# Nanobody mutations against a bacterial thioredoxin

The target is a bacterial thioredoxin, a small protein that carries out thiol–disulfide exchange. The site spans two helical stretches and an adjoining loop, with a mix of charged, polar and hydrophobic side chains.

Target sequence: MAGIQDVSSQAFDAVIRDSQVPVLVDFWADWCAPCKAMEPMLEEMNQLLGGRVRFVKVNVDEARQIAIRYQIQSVPTLLVFQAGRPVDTITGVPPRFTLRDRIEKHVL

Starting nanobody: QVQLQESGGGLVQAGGSLRLSCAASGNISRIIETGWYRQAPGKERELVAGISIAGNTGYADSVKGRFTISRDNAKNTVYLQMNSLKPEDTAVYYCAVAKLLSPLSPLTEDYWGQGTQVTVSS

This is the structural model for those sequences.
């Protein structure tokens, strides 16, 4: 069920710049239990919306410059990018219905 | 199979309060979230609030600070406390739950109640 690409710091800018659809970025860390608990919800969203939203994840310890650039102060944090720019930020673990609603507003 | 029964709707003056209840029965194992939606005549159904089994809550911007979602696990009931009601809150309010298809799948199936009318007069 997983299909969410882990994106390196070197690849990040190209993923954001070149995407033809909004990009949801899951900022996570190995030590973050809530991040792991959120994975099934993100996998479901990816299955439902993956053709209209690109889902990727970024490990904040491995891509520290990216986390600093976007001022990621806690994990999990979800950023939605559209046309190369961040358009929405969700910190913490949202309810499933709330997450779906927030994502769909950017694709419709 | 999950059955949802909403209650607590009615007619109320602007500025007033109502508390909606959503009681779940039937095969309620693997329910991981309950939400409240609303639909006014001629408009699309919209999310109002959600609460996960872990207790995480979320609200539509239009209701933040006025509505509170909560859960009573002993009664299998989720509540929506609606304060400072406005005429634009007039709608049919629906309870929905997300239930995992199986213990090993991230996919869910949604179940819906029949709705309860809330009417806010000016």
């Amino acid at each position: 069920m997983a299909g969410i690409q882990d994106v390196s710091s070197q690849a990040f800018d190209a993923v954001i710049r070149d995407s033809q659809v909004p990009v949801l970025v899951d900022f996570w860390a190995d030590w973050c239990a809530p991040c792991k608990a959120m994975e099934p919800m993100l996998e479901e969203m990816n299955q439902l919306l993956g053709g209209r939203v690109r889902f990727v994840k970024v490990n904040v310890d491995e891509a520290r410059q990216i986390a600093i650039r976007y001022q990621i102060q806690s994990v999990p944090t979800l950023l939605v990018f559209q046309a190369g720019r961040p358009v929405d930020t969700i910190t913490g673990v949202p309810p499933r219905f709330t997450l779906r609603d927030r994502i769909e507003k950017h694709v419709l | 199979q999950v059955q949802l029964q909403e209650s607590g709707g009615g007619l109320v003056q602007a500025g007033g309060s109502l508390r909606l209840s959503c009681a779940a029965s039937g095969n309620i194992s693997r329910i991981i979230e309950t939400g409240w939606y609303r639909q006014a005549p001629g408009k699309e159904r919209e999310l109002v609030a959600g609460i996960s089994i872990a207790g995480n809550t979320g609200y539509a911007d239009s209701v933040k600070g006025r509505f509170t979602i909560s859960r009573d696990n002993a009664k299998n009931t989720v509540y929506l406390q609606m304060n400072s009601l406005k005429p634009e809150d007039t709608a049919v309010y629906y309870c929905a739950v997300a239930k995992l298809l199986s213990p090993l799948s991230p996919l869910t199936e949604d179940y819906w109640g029949q709705g309860t009318q809330v009417t806010v007069s000016s």

On the target, one helix presents Pro40, Glu43, Glu44 and Gln47, the loop presents Val93 and Pro95, and the other helix presents Arg96, Phe97, Thr98 and Asp101. Numbering runs sequentially along each chain, without an antibody scheme. All structures and binding outcomes here are computed estimates, and none has been measured.

Every mutation is in the nanobody. Each design is made from and compared with the template, the best design so far.

## 1. p.Ala96Val/p.Asp110Ile

This pair of CDR3 mutations is predicted to improve binding. Nanobody Asp110 gives up a salt bridge with target Arg96, and the isoleucine replacing it packs against target Phe97. Nanobody Val96 also lies against that ring, which alanine only grazes, while nanobody Ala98 loses its packing with target Arg96.

Covering an aromatic ring may be worth more here than the ion pair, although this design cannot divide the credit between its mutations. It becomes the template.

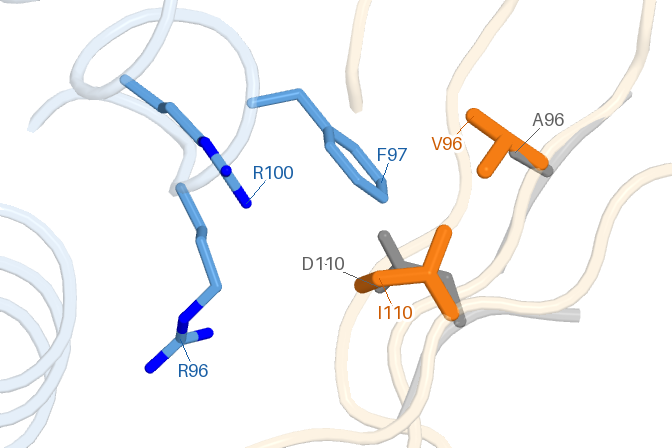
p.Ala96Val/p.Asp110Ile beside target Arg96, Phe97 and Arg100, with old side chains gray, new ones orange and target residues blue. These views use one predicted model apiece and draw its polar contacts as dashes; the text goes by what most predictions agree on, which may be fewer bonds.

## 2. p.Glu33Asp

The modelled interaction gets stronger with this CDR1 mutation. Aspartate keeps the contacts that glutamate makes, resting against target Pro95, Arg96 and Phe97 and hydrogen bonding to the backbone of the last two. Elsewhere, nanobody Thr108 stops packing against target Arg96.

The contacts alone do not explain the gain. A carboxylate suits exposed backbone NH groups, and the shorter side chain may reach them with less strain or less loss of flexibility. Asp33 joins the template.

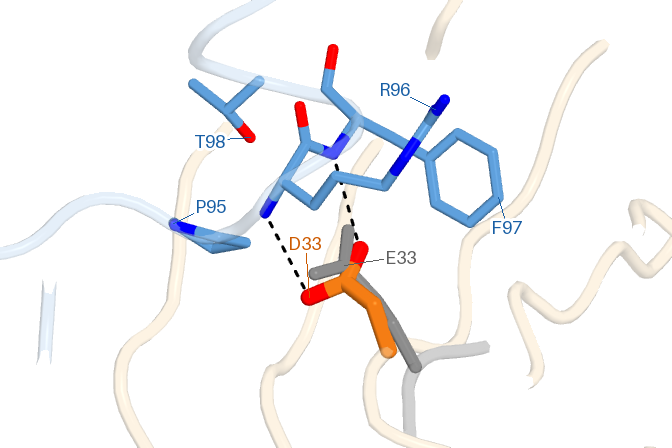
p.Glu33Asp with target Pro95, Arg96, Phe97 and Thr98.

## 3. p.Ile51Gly/p.Ala98Val

By the model, this design is much less likely to bind, and it has no reliable bound arrangement. In the template, CDR2 Ile51 only brushes target Pro95, while CDR3 Ala98 sits against target Phe97. Valine could crowd the ring, or glycine could remove internal support for CDR2. Neither mutation is kept.

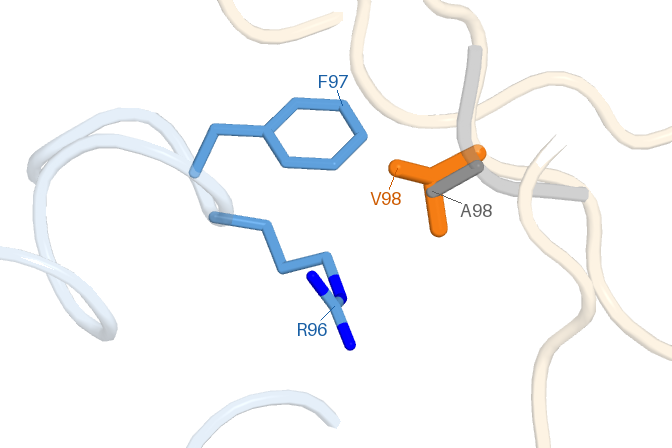
p.Ala98Val laid onto the template's pose, with target Arg96 and Phe97.

## 4. p.Ser52Asp

Predicted binding stays about the same. In CDR2, aspartate turns serine's glancing contact with target Pro95 into real packing, and nanobody Asn56 also comes against that proline. A proline ring offers a carboxylate no polar partner, which may be why the added contact brings no clear benefit. The template keeps Ser52.

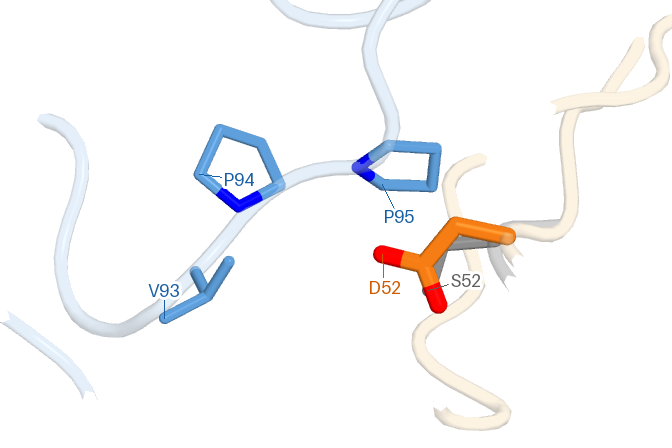
p.Ser52Asp near target Val93, Pro94 and Pro95.

## 5. p.Asn56Val

This CDR2 mutation is expected to hurt binding. Asparagine lies against target Val93 and hydrogen bonds to its backbone. The valine side chain cannot make that bond and packs against target Pro95 instead. The loop's exposed backbone seems to reward a polar partner even though its side chains are nonpolar, and Asn56 stays.

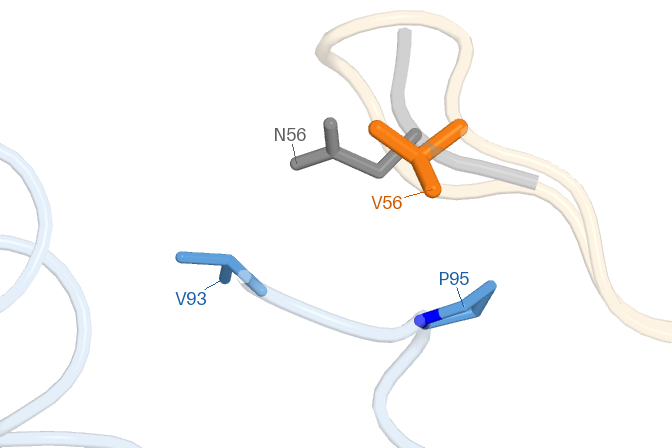
p.Asn56Val with target Val93 and Pro95.

## 6. p.Leu107Lys

The modelled interaction gets weaker. CDR3 Leu107 packs against target Glu44 and Gln47, whereas lysine hardly reaches either. A positive charge near glutamate looks attractive, but no salt bridge appears. Leucine probably does better by covering the methylene groups of these polar residues, and it remains in the template.

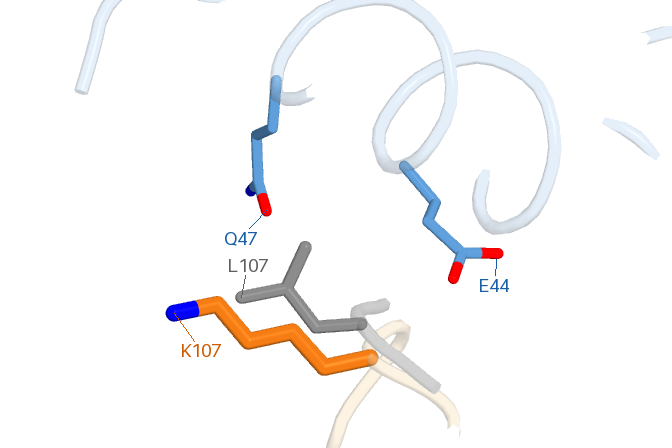
p.Leu107Lys beside target Glu44 and Gln47.

## 7. p.Gly35Phe/p.Gly50Tyr

These mutations are predicted to impair binding severely, and the model cannot place the nanobody with confidence. In the template, CDR1 Gly35 lies at the edge of contact with target Phe97, as does CDR2 Gly50 with target Pro95 and Thr98. Aromatic rings may overfill the space these glycines leave for the target. The pair is discarded.

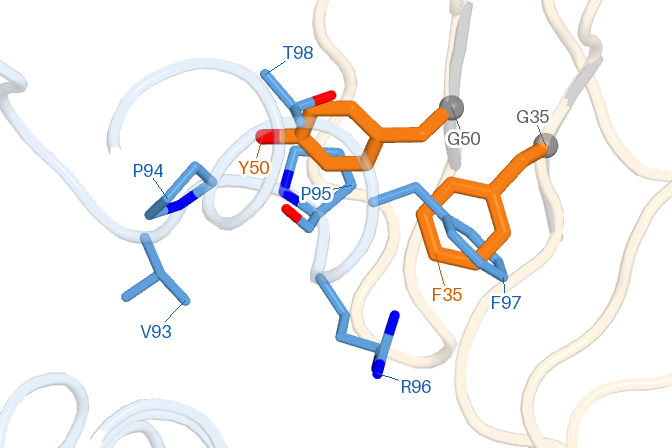
p.Gly35Phe/p.Gly50Tyr laid onto the template's pose, with the target segment from Val93 to Thr98.

## 8. p.Gly50Leu

This design is far less likely to bind, by the model, and yields no dependable complex. A single large side chain at nanobody position 50 is thus enough to cause a large predicted loss. Glycine's faint contact with target Pro95 and Thr98 probably reflects a close approach with little room to spare. Gly50 stays.

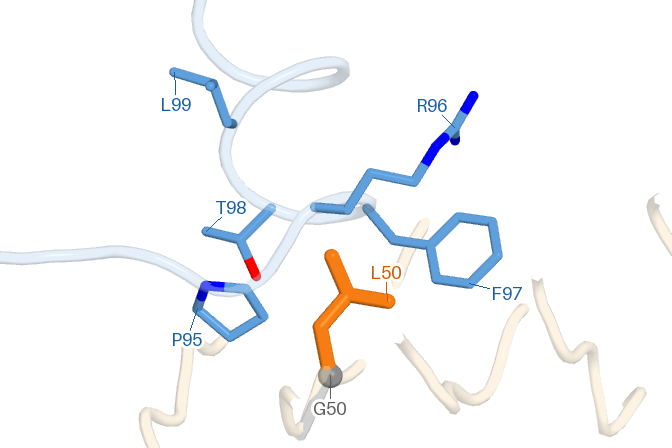
p.Gly50Leu overlaid on the template's pose, with the target segment from Pro95 to Leu99.

## 9. p.Gly35Ser/p.Pro106Ile

The pair is expected to hurt binding badly, leaving the docking uncertain. Serine adds a small polar group where the template's glycine skims target Phe97. Isoleucine replaces a CDR3 proline that rests on target Pro40, Glu43 and Glu44 and may also stiffen its own loop. Either mutation could be responsible, and the template is unchanged.

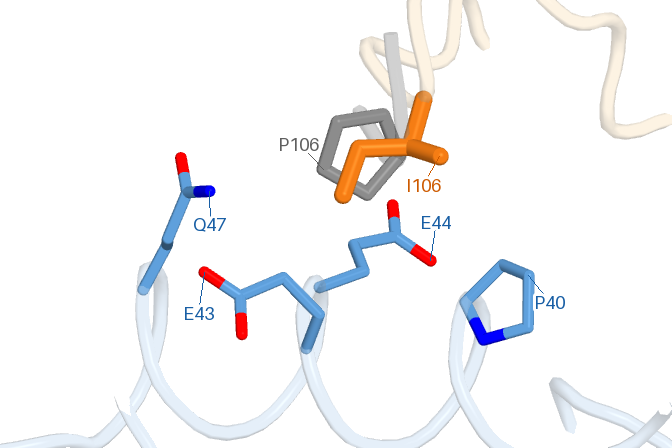
p.Pro106Ile laid onto the template's pose, with target Pro40, Glu43, Glu44 and Gln47.

## 10. p.Thr34Ile/p.Ser52Ile

The modelled interaction gets much weaker. CDR1 position 34 remains only marginally in touch with target Phe97. In CDR2, Ile52 packs against target Pro95, and nanobody Ile32 gains contact with target Arg96. However, nanobody Asn56 loses its packing on target Val93, and nanobody Thr108 loses its hydrogen bond to target Arg96.

The added bulk may shift the loops, creating new contacts at the expense of more useful ones. Both mutations are dropped.

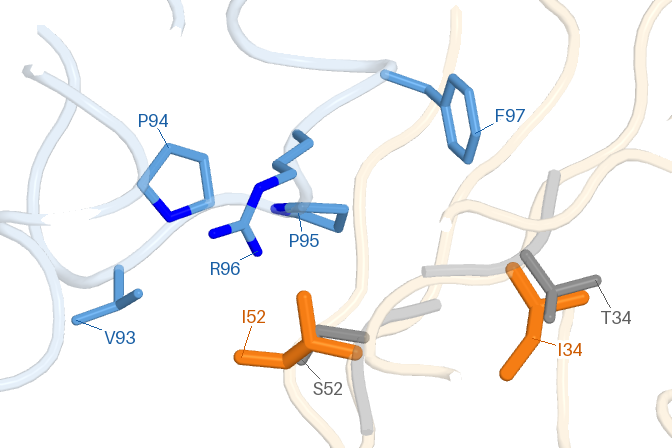
p.Thr34Ile/p.Ser52Ile with the target segment from Val93 to Phe97.

## 11. p.Val96Ala

Returning this CDR3 position to alanine is predicted to improve binding. Valine packs against target Phe97 and alanine scarcely touches it, so the contacts do not account for the result. The smaller side chain may let the ring settle better among its other neighbours.

This suggests that the gain in design 1 comes from p.Asp110Ile. The new template carries Asp33 and Ile110, with Ala96 restored.

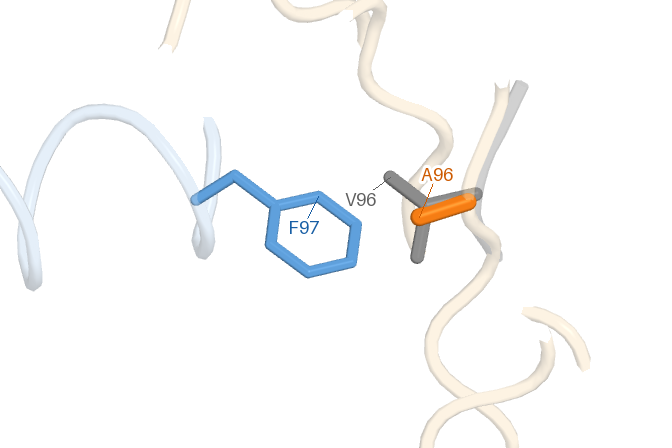
p.Val96Ala next to target Phe97.

## 12. p.Gly35Ser

On its own, this mutation is predicted to impair binding sharply, and no trustworthy complex emerges. It could therefore explain design 9 without any contribution from p.Pro106Ile. Even serine may be too large beside target Phe97, or nanobody position 35 may need glycine's backbone freedom. Gly35 is retained.

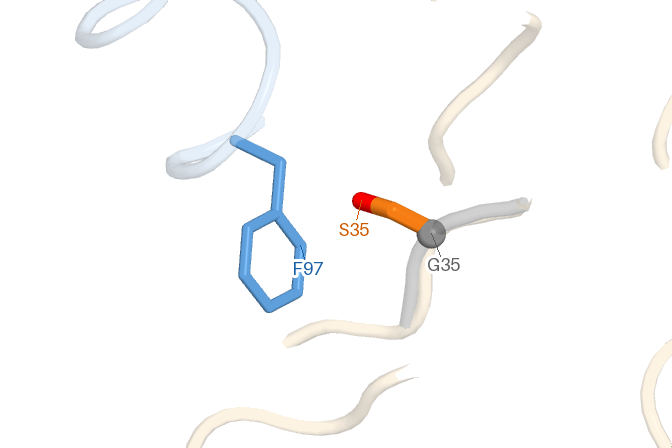
p.Gly35Ser overlaid on the template's pose, with target Phe97.

## 13. p.Leu107Asn

By the model, this design is less likely to bind. Asparagine forms a hydrogen bond to target Gln47 but gives up leucine's packing against both Glu44 and Gln47. A surface hydrogen bond competes with water and apparently does not repay that loss. As in design 6, the template keeps its nonpolar residue.

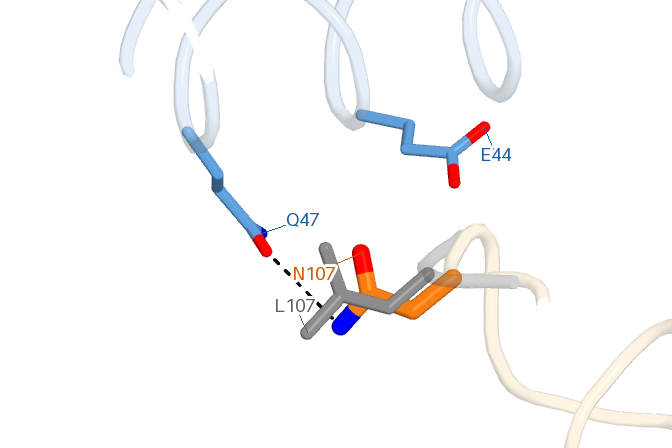
p.Leu107Asn beside target Glu44 and Gln47.

## 14. p.Asp33Gln/p.Leu107Tyr

These mutations are expected to hurt binding greatly, and the model finds no convincing placement. Glutamine lengthens and neutralizes the CDR1 side chain that bonds to the backbone of target Arg96 and Phe97. Tyrosine puts a large ring where CDR3 leucine fits against target Glu44 and Gln47. Both ends of the interface change at once, so the cause is unresolved. Neither mutation carries forward.

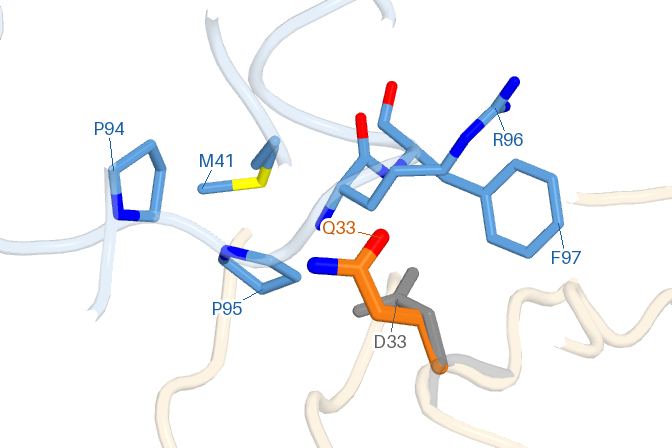
p.Asp33Gln laid onto the template's pose, with target Met41 and the segment from Pro94 to Phe97.

## 15. p.Thr57Asn/p.Ala96Leu

Predicted binding falls steeply, with no well-supported bound structure. In the template, CDR2 Thr57 just grazes target Pro95, and CDR3 Ala96 just grazes target Phe97. Crowding by leucine would fit the preference for alanine over valine in design 11, but the asparagine may also contribute. The template stands.

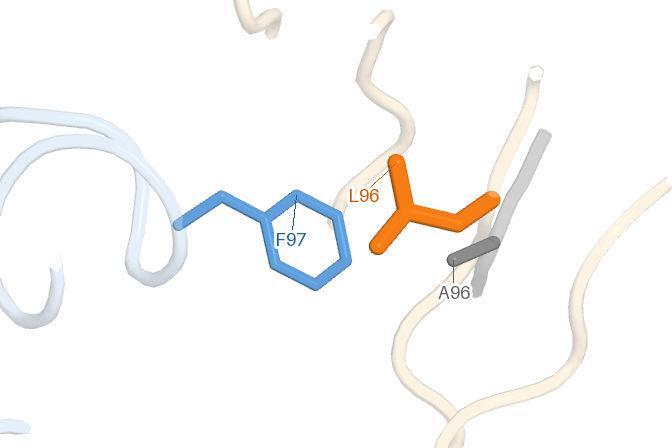
p.Ala96Leu next to target Phe97.

## 16. p.Ile51Thr/p.Ala98Gly

The modelled interaction gets weaker with this pair. Nanobody position 51 stays marginal to target Pro95, while glycine at nanobody position 98 loses most of alanine's contact with target Phe97. Nanobody Thr108 also loses its hydrogen bond to target Arg96. In exchange, that arginine gains packing from nanobody Ile32 and a backbone hydrogen bond from nanobody Pro106, and nanobody Asn56 meets target Pro95.

Alanine's methyl group may be a good fit to the ring, but position 51 changes both here and in design 3, so this remains uncertain. The pair is set aside.

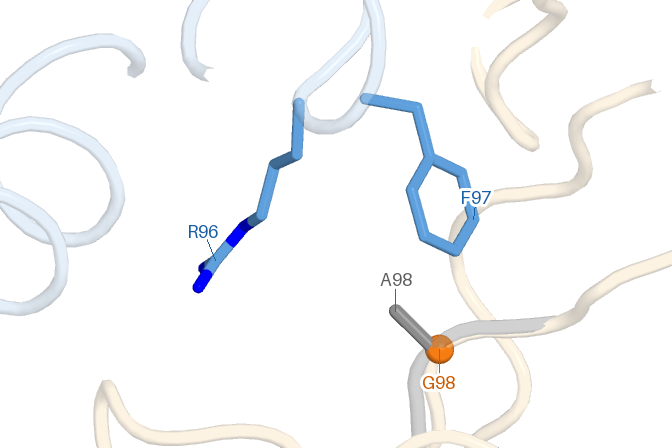
p.Ala98Gly with target Arg96 and Phe97.

## 17. p.Thr34Val/p.Leu107Gly

This design is much less likely to bind, according to the model. Nanobody Val34, like threonine, hardly meets target Phe97. Gly107 loses leucine's contact with target Gln47 and keeps only a trace of that with Glu44, although nanobody Ala98 regains packing on target Arg96.

Losing leucine is a plausible cause, but removing the Thr34 hydroxyl, as design 10 also does, may matter too. Neither mutation is kept.

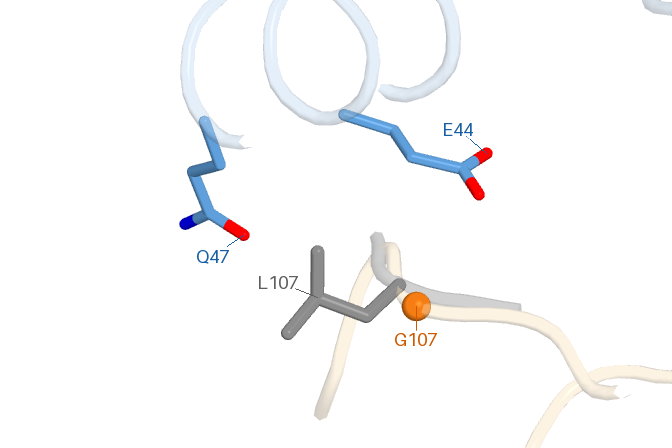
p.Leu107Gly beside target Glu44 and Gln47.

## 18. p.Gly58Tyr

Tyrosine at this CDR2 position is predicted to impair binding heavily, and the complex cannot be modelled with confidence. The template's glycine only brushes target Pro95 and Thr98, much as nanobody Gly50 does. A large ring may block the target's approach or distort CDR2. Gly58 stays.

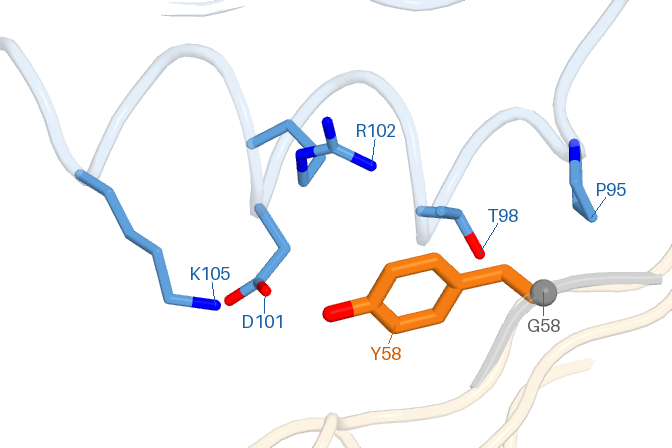
p.Gly58Tyr overlaid on the template's pose, with target Pro95, Thr98, Asp101, Arg102 and Lys105.

## 19. p.Pro106Tyr/p.Leu107Tyr

These CDR3 mutations are expected to hurt binding substantially. Tyr106 keeps proline's contacts with target Pro40 and Glu43 and adds Met1, while Tyr107 keeps leucine's contact with target Gln47. Both lose their packing against target Glu44. The two rings may fit this helix less closely than the compact residues they replace. The template is unchanged.

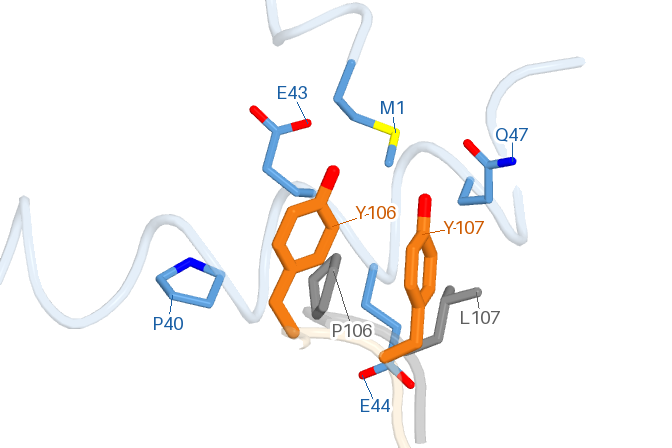
p.Pro106Tyr/p.Leu107Tyr with target Met1, Pro40, Glu43, Glu44 and Gln47.

## The final design

Design 11 is the best overall, differing from the start by p.Glu33Asp/p.Asp110Ile. It is predicted to bind much better than the starting nanobody, and its interface is modelled with confidence.

Final nanobody: QVQLQESGGGLVQAGGSLRLSCAASGNISRIIDTGWYRQAPGKERELVAGISIAGNTGYADSVKGRFTISRDNAKNTVYLQMNSLKPEDTAVYYCAVAKLLSPLSPLTEIYWGQGTQVTVSS

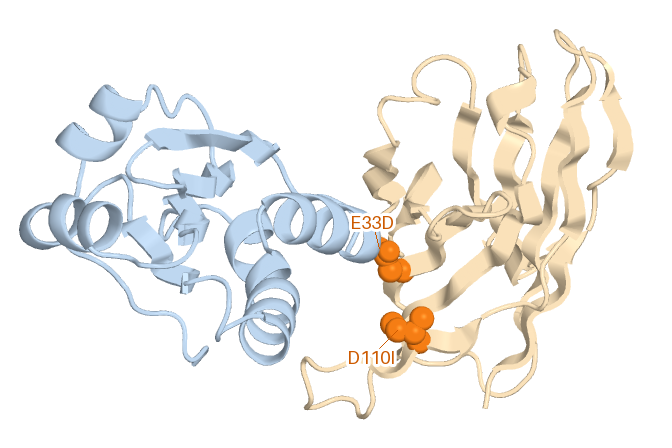
The final complex, with the target pale blue, the nanobody pale orange and side chains that differ from the start shown as orange spheres.

## What the predictions favor

The predictions favor a close, largely hydrophobic surround for target Phe97. Nanobody Ala98 and Ile110 supply it together with framework Tyr37 and Leu47, the latter also reaching target Thr98 and Asp101. The framework contacts are untested by mutation. Ile110 appears preferable to a salt-bridging aspartate, while nanobody position 96 does best as alanine.

The target's exposed backbone favors short polar partners: nanobody Asp33 for Arg96 and Phe97, and nanobody Asn56 for Val93. At the other helix, the favored arrangement has nanobody Pro106 and Leu107 packed along the stretch from Pro40 to Gln47, with nanobody Thr108 hydrogen bonded to target Glu44 and Arg96. Leucine is preferred to lysine or asparagine despite its polar neighbours.

The predictions argue against adding side chains at nanobody Gly35, Gly50 and Gly58, and against paired tyrosines at positions 106 and 107. A faint contact at this site does not imply room to grow, and extra packing does not reliably strengthen predicted binding.